Interviewer: The target is acylphosphatase from an unclassified Limosilactobacillus.

Target sequence: MLNYHFHVYGRVQGVGFRGTVYYTATKLGLTGFVRNENDGSVYIEIQGSAKAMQKFSDQLDRGMTPYARISKIEKTSGQLTDYRAFTIEY

Starting nanobody, numbered sequentially: QVQLQESGGGLVQPGGSLRLSCAASGLIESIPFMGWFRQAPGKEREFVAMIVGPIGFTDYADSVKGRFTISRDNGKNTVYLQMDSLKPEDTAVYYCAAYRLILDSDGHVVWYASWGQGTQVTVSS

This is the structural model for those sequences.
């Protein structure tokens, strides 16, 4: 079980990015949340198996959706947390 | 095979309203991600709005936020885009899209999108 925190920068708000993250994480069986940040970035806390996390990370590195433009991703490890599902926070 | 049919486009004056509809048919047991995109002449196709089925999450491009509302009927076969306070810059062909993410045999996430034929919206005095 891995827990990662991602800060994603670029043209990532107002382009359907959070919905795509939610769908991808859910299809992979990962838990956590995604939200928009006031600085225009997107913040992700995500938790699950190492194999599912690698697939999520690969998709994120490829841009997640063709309509987003990621300029930088900051990744840190986090503590395991009691998430029930993957959610979108407003 | 998902088939999408847009309707509701037309000519309106600035400040006017239109409601676009997207009827989905074919093998659509659940389409958890549907949205609207638009393309003006000589420009890239751009994101307008999306709705994610099970949770009802909606997202909008900044240029339409507060003026456009995406919604879905209870039958889950039709998605709407209510467009209010229309401006000349909203002139475009509007496309409905249904997205699915599929894990391929290598475990990669692949975007699979179905598109409608488009409906013209023209905002002109």
């Amino acid at each position: 079980m891995l827990n990662y925190h991602f800060h994603v920068y670029g043209r990532v708000q107002g382009v359907g990015f959070r919905g795509t993250v939610y769908y991808t994480a859910t299809k992979l069986g990962l838990t956590g949340f995604v939200r928009n940040e006031n600085d225009g970035s997107v913040y992700i806390e995500i938790q699950g198996s190492a194999k599912a996390m690698q697939k999520f990370s690969d998709q994120l590195d490829r841009g997640m959706t063709p309509y987003a433009r990621i300029s930088k991703i900051e990744k840190t490890s986090g503590q395991l947390t009691d998430y029930r599902a993957f959610t979108i926070e407003y | 095979q998902v088939q999408l049919q847009e309707s509701g486009g037309g000519l309106v004056q600035p400040g006017g309203s239109l409601r676009l509809s997207c009827a989905a048919s074919g093998l659509i047991e659940s389409i958890p991600f549907m949205g609207w995109f638009r393309q003006a002449p000589g420009k890239e196709r751009e994101f307008v709005a999306m709705i994610v089925g099970p949770i009802g999450f909606t997202d909008y491009a900044d240029s339409v936020k507060g003026r456009f509302t995406i919604s879905r009927d209870n039958g889950k076969n039709t998605v709407y885009l209510q467009m209010d306070s229309l401006k000349p810059e909203d002139t475009a062909v509007y496309y409905c899209a249904a997205y699915r993410l599929i894990l391929d045999s290598d475990g990669h996430v692949v975007w699979y999108a179905s598109w409608g034929q488009g409906t013209q919206v023209t905002v002109s005095s």

Designer: All structures and binding changes here come from computational predictions rather than measurements.

Interviewer: The first design makes Pro32→Leu and Thr58→Ile in the nanobody. What do the original residues touch?

Designer: Pro32, in CDR1, rests against the target's Tyr23, while Thr58, in CDR2, has no lasting partner. The pair is predicted to be damaging. Leucine keeps the Tyr23 contact and isoleucine adds none, so the local contacts don't explain it.

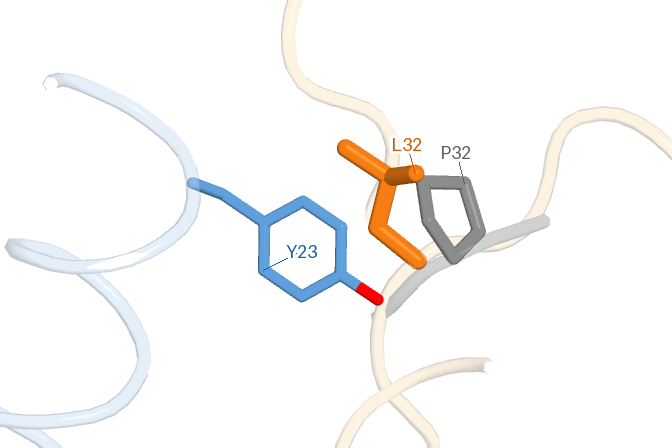
Pro32→Leu beside Tyr23, with the old side chain gray, the new one orange and the target blue. Dashes in these pictures mark polar contacts in a single prediction; the discussion ignores those that don't recur across predictions.

Interviewer: What about Gly107→Thr and Trp111→Ser in CDR3?

Designer: Gly107 grazes the target's Lys55, and Trp111 lies against Thr20 and hydrogen-bonds to the Met64 backbone. The edits are predicted to be tolerated, with no gain. Serine only brushes Gln59, but the binder's Tyr99 picks up Thr65 and Pro66, perhaps compensating.

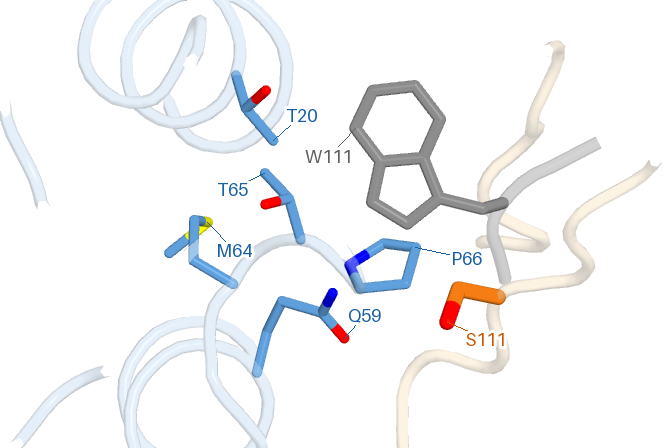
Trp111→Ser with the target's Thr20, Gln59, Met64, Thr65 and Pro66.

Interviewer: And Phe33→Asn with Phe57→Glu?

Designer: Phe33 in CDR1 covers the target's Thr20, and Phe57 in CDR2 meets Arg18, Gly19 and Ile88. Predicted affinity decreases sharply, and no reliable pose emerges. Making both side chains polar probably removes important nonpolar packing.

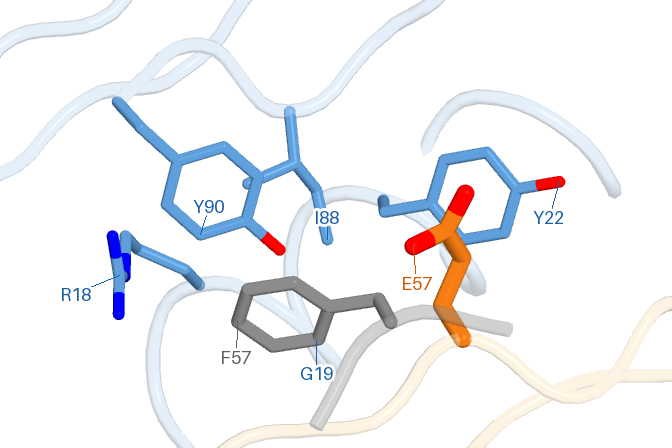
Phe57→Glu with the target's Arg18, Gly19, Tyr22, Ile88 and Tyr90.

Interviewer: Suppose Pro32→Leu comes with Pro54→Gln?

Designer: Pro32 touches the target's Tyr23, and Pro54 in CDR2 skims Tyr22. This is expected to hurt, and the pose is uncertain. The prolines may help shape their loops.

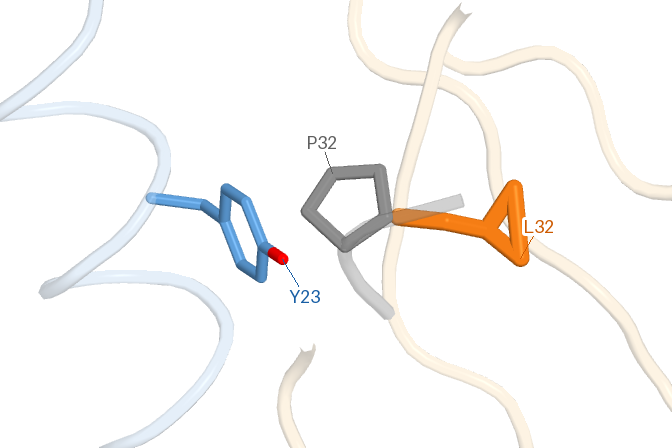
Pro32→Leu next to the target's Tyr23.

Interviewer: How do Gly107→Ala and Val109→Asp fare?

Designer: Gly107 is just within reach of the target's Lys55, while Val109 sits against Leu28 and Gln59. Predicted affinity is essentially unchanged. Alanine brushes Arg62 and aspartate finds no stable partner, suggesting that the valine contributes little.

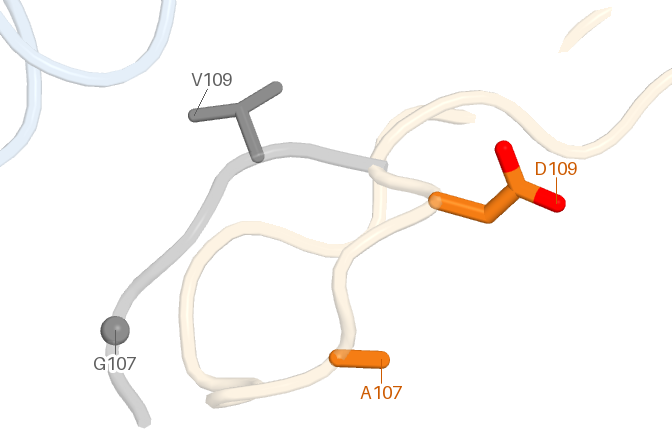
Val109→Asp and Gly107→Ala, with the old binder overlaid on the new pose.

Interviewer: Next is Phe57→Asp with Leu101→Glu.

Designer: Phe57 contacts the target's Arg18, Gly19 and Ile88, and Leu101 in CDR3 lies on the helix at Tyr23 and Thr24. Predicted affinity decreases, without a dependable pose. Carboxylates are costly to bury, which may outweigh any attraction to nearby positive charges.

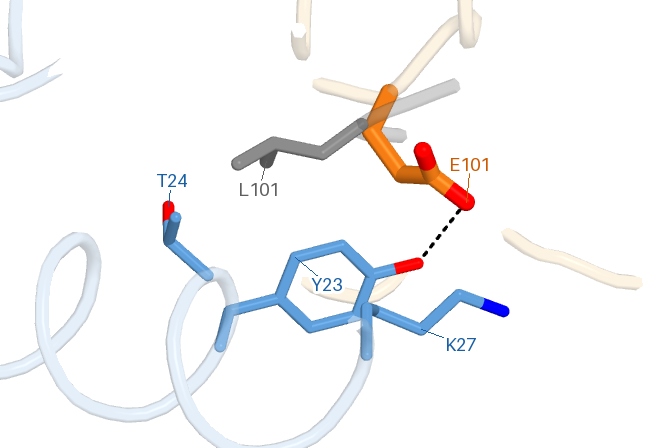
Leu101→Glu with the target's Tyr23, Thr24 and Lys27.

Interviewer: What if those positions take Phe57→Tyr and Leu101→Ser?

Designer: The same contacts are at stake, and the change is predicted to be damaging. Tyrosine keeps only the target's Ile88, serine hydrogen-bonds to Lys27, and the binder's Asp59 loses its bond to the Gly16 backbone. New polar contacts apparently fail to repay the losses.

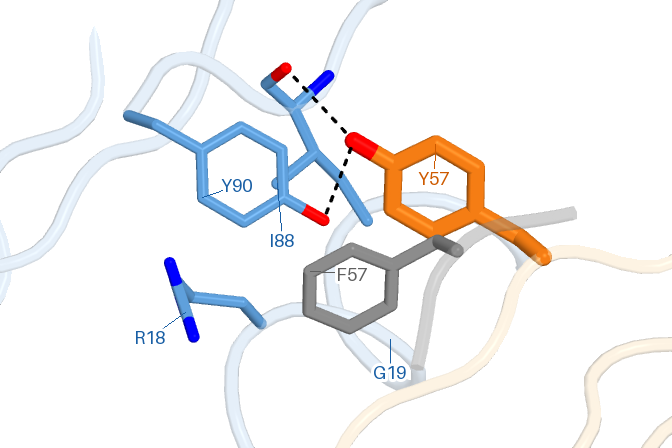
Phe57→Tyr with the target's Arg18, Gly19, Ile88 and Tyr90.

Interviewer: And Pro54→Trp with Phe57→Glu?

Designer: Pro54 lightly touches the target's Tyr22, while Phe57 spans Arg18, Gly19 and Ile88. These edits are expected to hurt, and the pose is unresolved. An acid at 57 may again be unsuitable, though the bulky tryptophan could contribute.

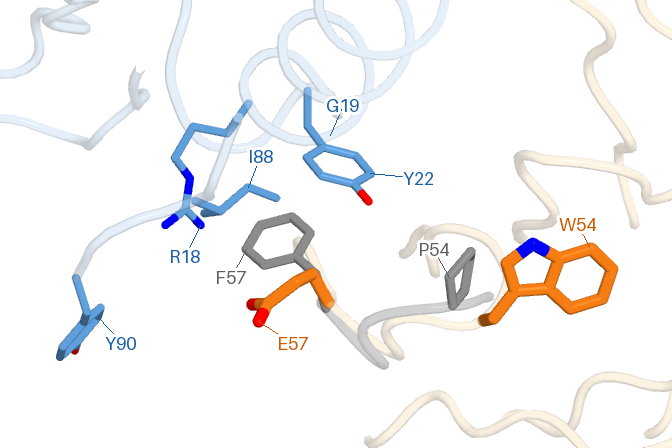
Phe57→Glu and Pro54→Trp with the target's Arg18, Gly19, Tyr22, Ile88 and Tyr90.

Interviewer: How about Phe57→Pro and Leu101→Ile?

Designer: These replace the ring beside the target's Arg18 and the leucine on Tyr23 and Thr24. Predicted affinity decreases. Proline meets Tyr22 and Ile88, isoleucine moves to Thr20, and the binder's Asp59 again loses its Gly16 bond. Shape seems to matter as well as hydrophobicity.

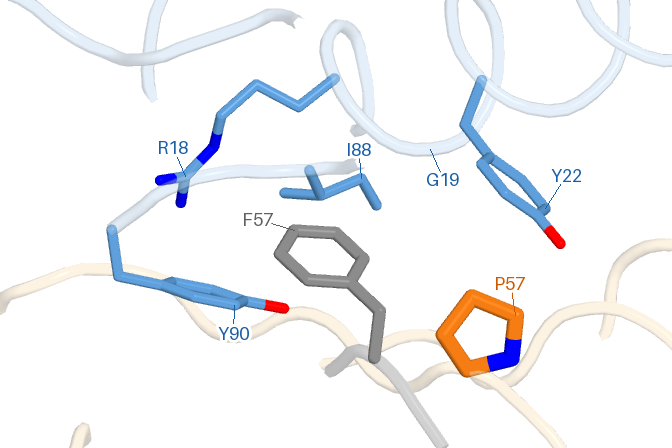
Phe57→Pro with the target's Arg18, Gly19, Tyr22, Ile88 and Tyr90.

Interviewer: What happens with Phe33→Leu and Leu103→Tyr?

Designer: Phe33 rests on the target's Thr20, and Leu103 in CDR3 on Leu28. The pair is predicted to be advantageous and becomes the best design so far. Leu33 reaches both Thr20 and Tyr23, Tyr103 lies against Lys55, and the binder's Glu29 gains a hydrogen bond to Tyr23 and a salt bridge to Lys27. Leucine may fit the helix better, although neither edit is isolated.

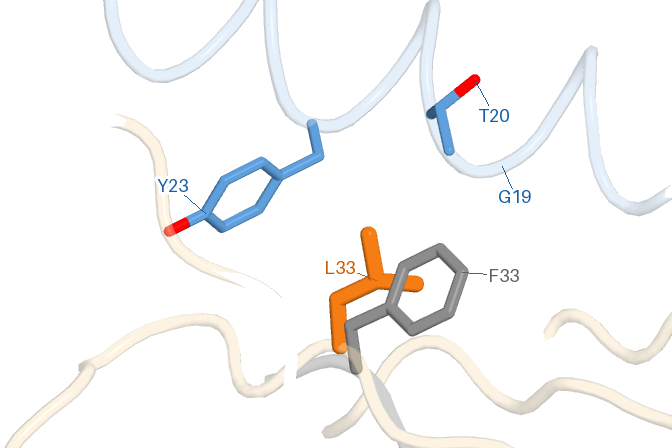
Phe33→Leu with the target's Gly19, Thr20 and Tyr23.

Interviewer: On that design, what do Glu29→Tyr and Ile55→Gly do?

Designer: Glu29 in CDR1 makes those polar contacts, and Ile55 in CDR2 leans on the target's Tyr22. The combination is expected to hurt. Neither replacement holds a contact, so either loss could be responsible.

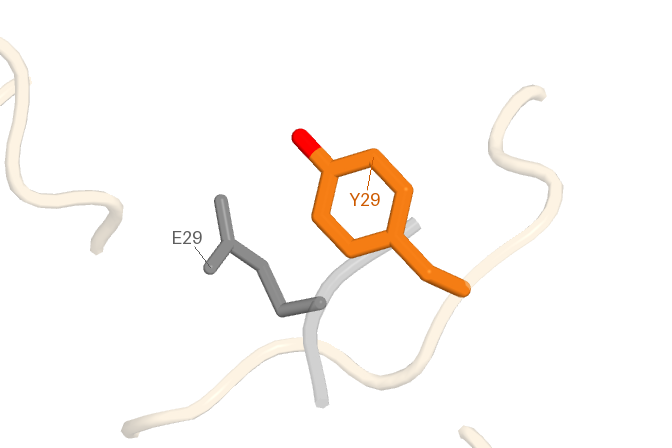
Glu29→Tyr, with the old binder overlaid on the new pose.

Interviewer: And Phe57→Ile with Tyr103→Asn?

Designer: Phe57 still touches the target's Arg18, Gly19 and Ile88, and Tyr103 touches Lys55. This is predicted to be tolerated, leaving the best design so far in place. The pose shifts, with isoleucine meeting Tyr22 and asparagine unengaged. Position 57 can evidently do without a ring here.

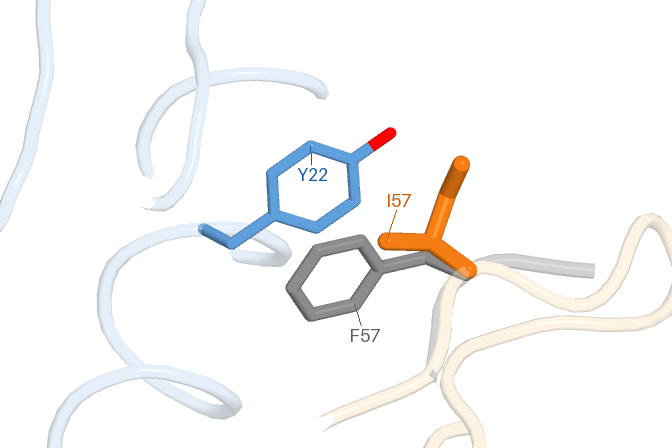
Phe57→Ile near the target's Tyr22, with the old binder overlaid on the new pose.

Interviewer: What about Tyr103→Gly and Gly107→Ser?

Designer: Both original residues touch the target's Lys55, the glycine only faintly. Predicted affinity holds steady. Gly103 loses the contact and Ser107 merely grazes the lysine, so the tyrosine looks dispensable.

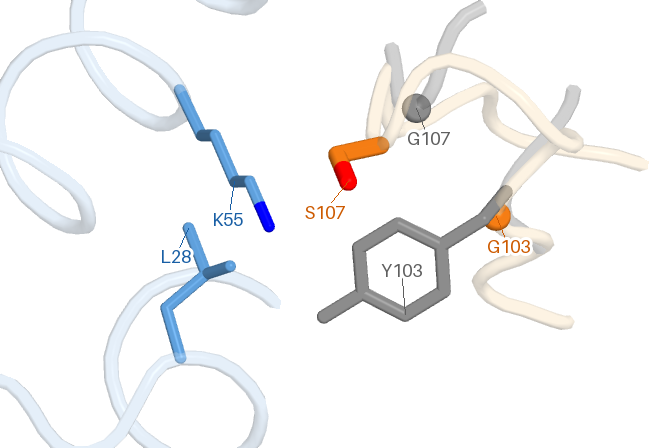
Tyr103→Gly and Gly107→Ser with the target's Leu28 and Lys55.

Interviewer: Then comes Leu33→Asp with Phe57→Met.

Designer: Leu33 covers the target's Thr20 and Tyr23, and Phe57 covers Arg18, Gly19 and Ile88. The edits are predicted to be severely damaging, with no trustworthy pose. As with asparagine earlier, a polar residue at 33 is a likely cause, but 57 changes in both designs.

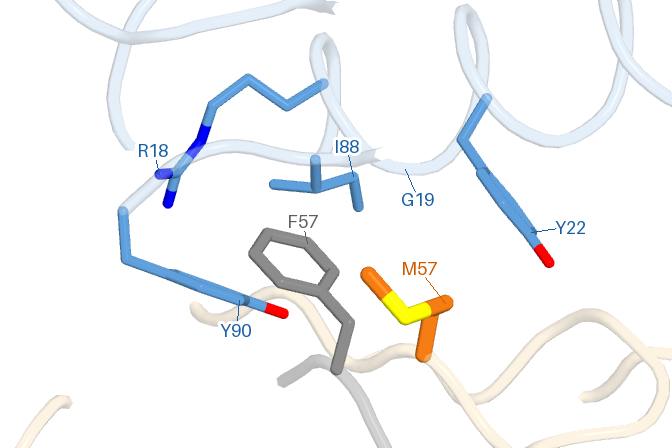
Phe57→Met with the target's Arg18, Gly19, Tyr22, Ile88 and Tyr90.

Interviewer: How about Ile102→Leu and Ser105→Glu?

Designer: Neither of these CDR3 residues stays in contact with the target. Predicted affinity is about the same, probably because the replacements stay clear of it too.

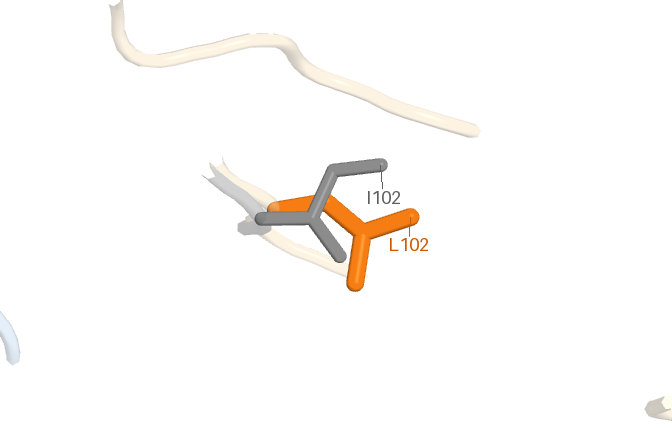
Ile102→Leu, with no target residue close enough to show.

Interviewer: And Tyr103→Arg with Gly107→Lys?

Designer: Tyr103 lies against the target's Lys55, which Gly107 skims. This is expected to hurt. The pose shifts, neither new residue finds a partner, and the binder's Glu29 loses its contacts. Since neutral replacements are tolerated here, repulsion from Lys55 is plausible.

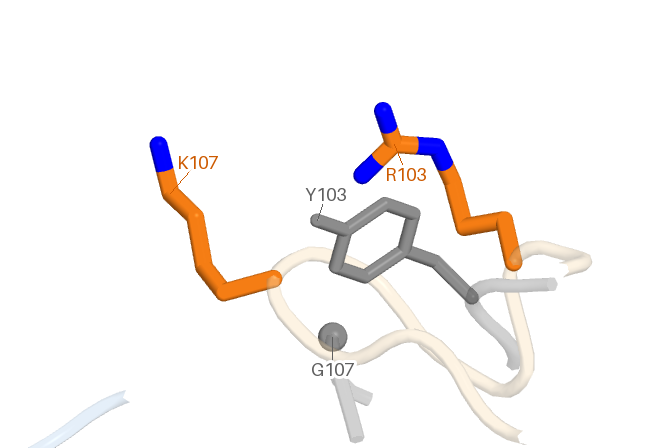
Tyr103→Arg and Gly107→Lys, with the old binder overlaid on the new pose.

Interviewer: What do Val109→Leu and Trp111→Tyr bring?

Designer: In the best design so far, Val109 touches the target's Lys55, while Trp111 only brushes Gln59, Met64 and Thr65. Predicted affinity increases, and both edits carry forward. Leu109 reaches Leu28. Tyr111 nestles among Thr20, Tyr23, Gln59 and Thr65, hydrogen-bonding to Thr24 and the Thr20 backbone. A smaller ring with a hydroxyl seems to suit this partly polar site, and the pair's gain comes despite Glu29 losing its contacts.

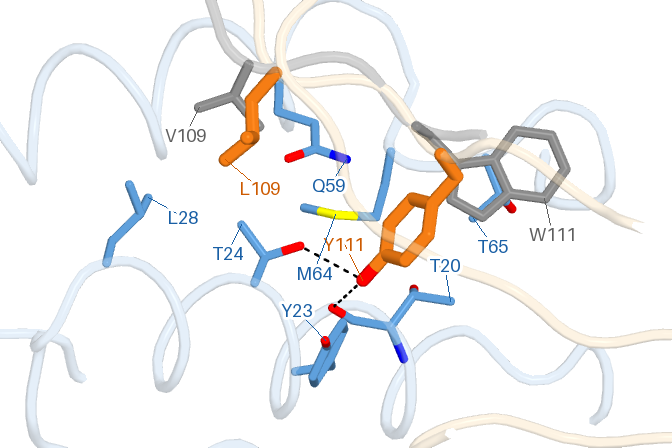
Trp111→Tyr and Val109→Leu with the target's Thr20, Tyr23, Thr24, Leu28, Gln59, Met64 and Thr65.

Interviewer: Next, Tyr99→Leu and His108→Arg in CDR3?

Designer: Tyr99 grazes the target's Tyr67, and His108 rests on Arg62. The pair is expected to help, giving a new best design so far. Leu99 brushes Thr20 and Tyr67, and Arg108 lies against Arg62 despite their like charges. The benefit may be indirect, as the Leu109 backbone now hydrogen-bonds to Arg62, and Tyr111 to the Thr24 backbone.

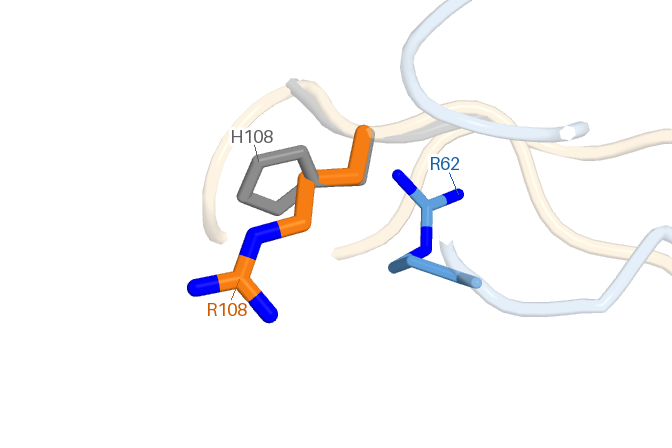
His108→Arg beside the target's Arg62.

Interviewer: And Val52→Leu with Asp59→Leu in CDR2?

Designer: Val52 touches the target's Tyr22, while Asp59 hydrogen-bonds to the Gly16 backbone and forms a salt bridge with Arg18. Predicted affinity decreases steeply. Leu52 meets Gly19 and Tyr22, and Leu59 touches Arg18 but can make neither polar interaction, which is the likeliest explanation.

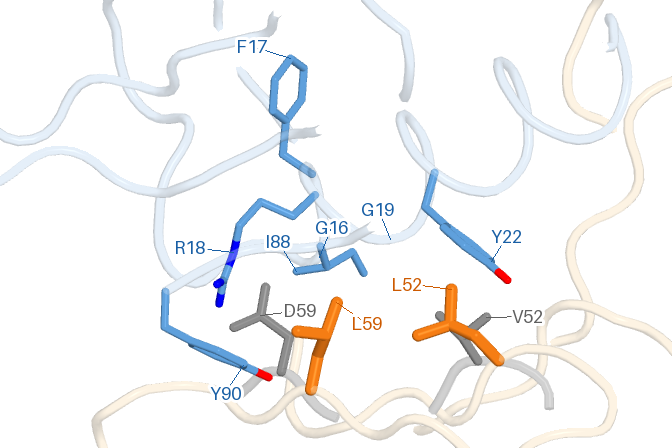
Asp59→Leu and Val52→Leu with the target's Gly16, Phe17, Arg18, Gly19, Tyr22, Ile88 and Tyr90.

Interviewer: Which design is best overall?

Designer: The one combining Phe33→Leu, Tyr99→Leu, Leu103→Tyr, His108→Arg, Val109→Leu and Trp111→Tyr. Its predicted affinity increases greatly over the start, and its interface is confidently modelled.

Final sequence: QVQLQESGGGLVQPGGSLRLSCAASGLIESIPLMGWFRQAPGKEREFVAMIVGPIGFTDYADSVKGRFTISRDNGKNTVYLQMDSLKPEDTAVYYCAALRLIYDSDGRLVYYASWGQGTQVTVSS

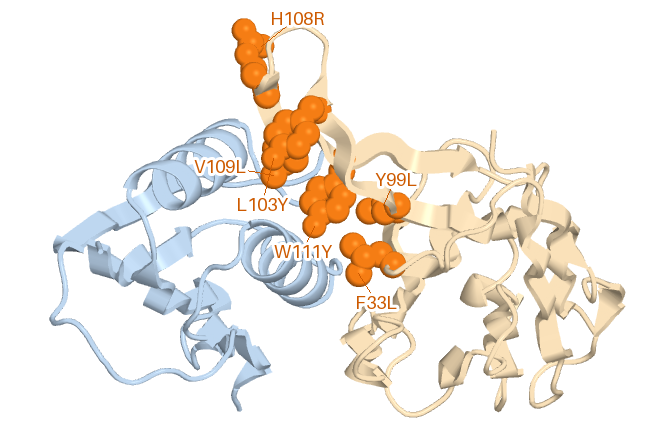
The final complex, with the target pale blue, the binder pale orange and the changed side chains as orange spheres.

Interviewer: So what does this target want from a binder?

Designer: The predictions favor nonpolar cover along the target's helix from Gly19 to Leu28, supplied by the binder's Pro32, Leu33, Val52, Ile55, Leu101 and Leu109, with Phe57 on Arg18 and Ile88. Framework aromatics flank this patch, Phe47 on the target's Gly14 to Gly16, and Phe37 and Trp115 on Tyr67.

They also favor well-placed polar groups: the binder's Asp59 facing Gly16 and Arg18, and its Tyr111 both packing and hydrogen-bonding at Thr20 and Thr24. Binder positions 102, 103, 105 and 107 look more forgiving.

Although the evidence comes from paired edits, the predictions argue against polar residues at binder positions 33 and 101, acids at 57, positive charges together at 103 and 107, and giving up Pro32 or Asp59.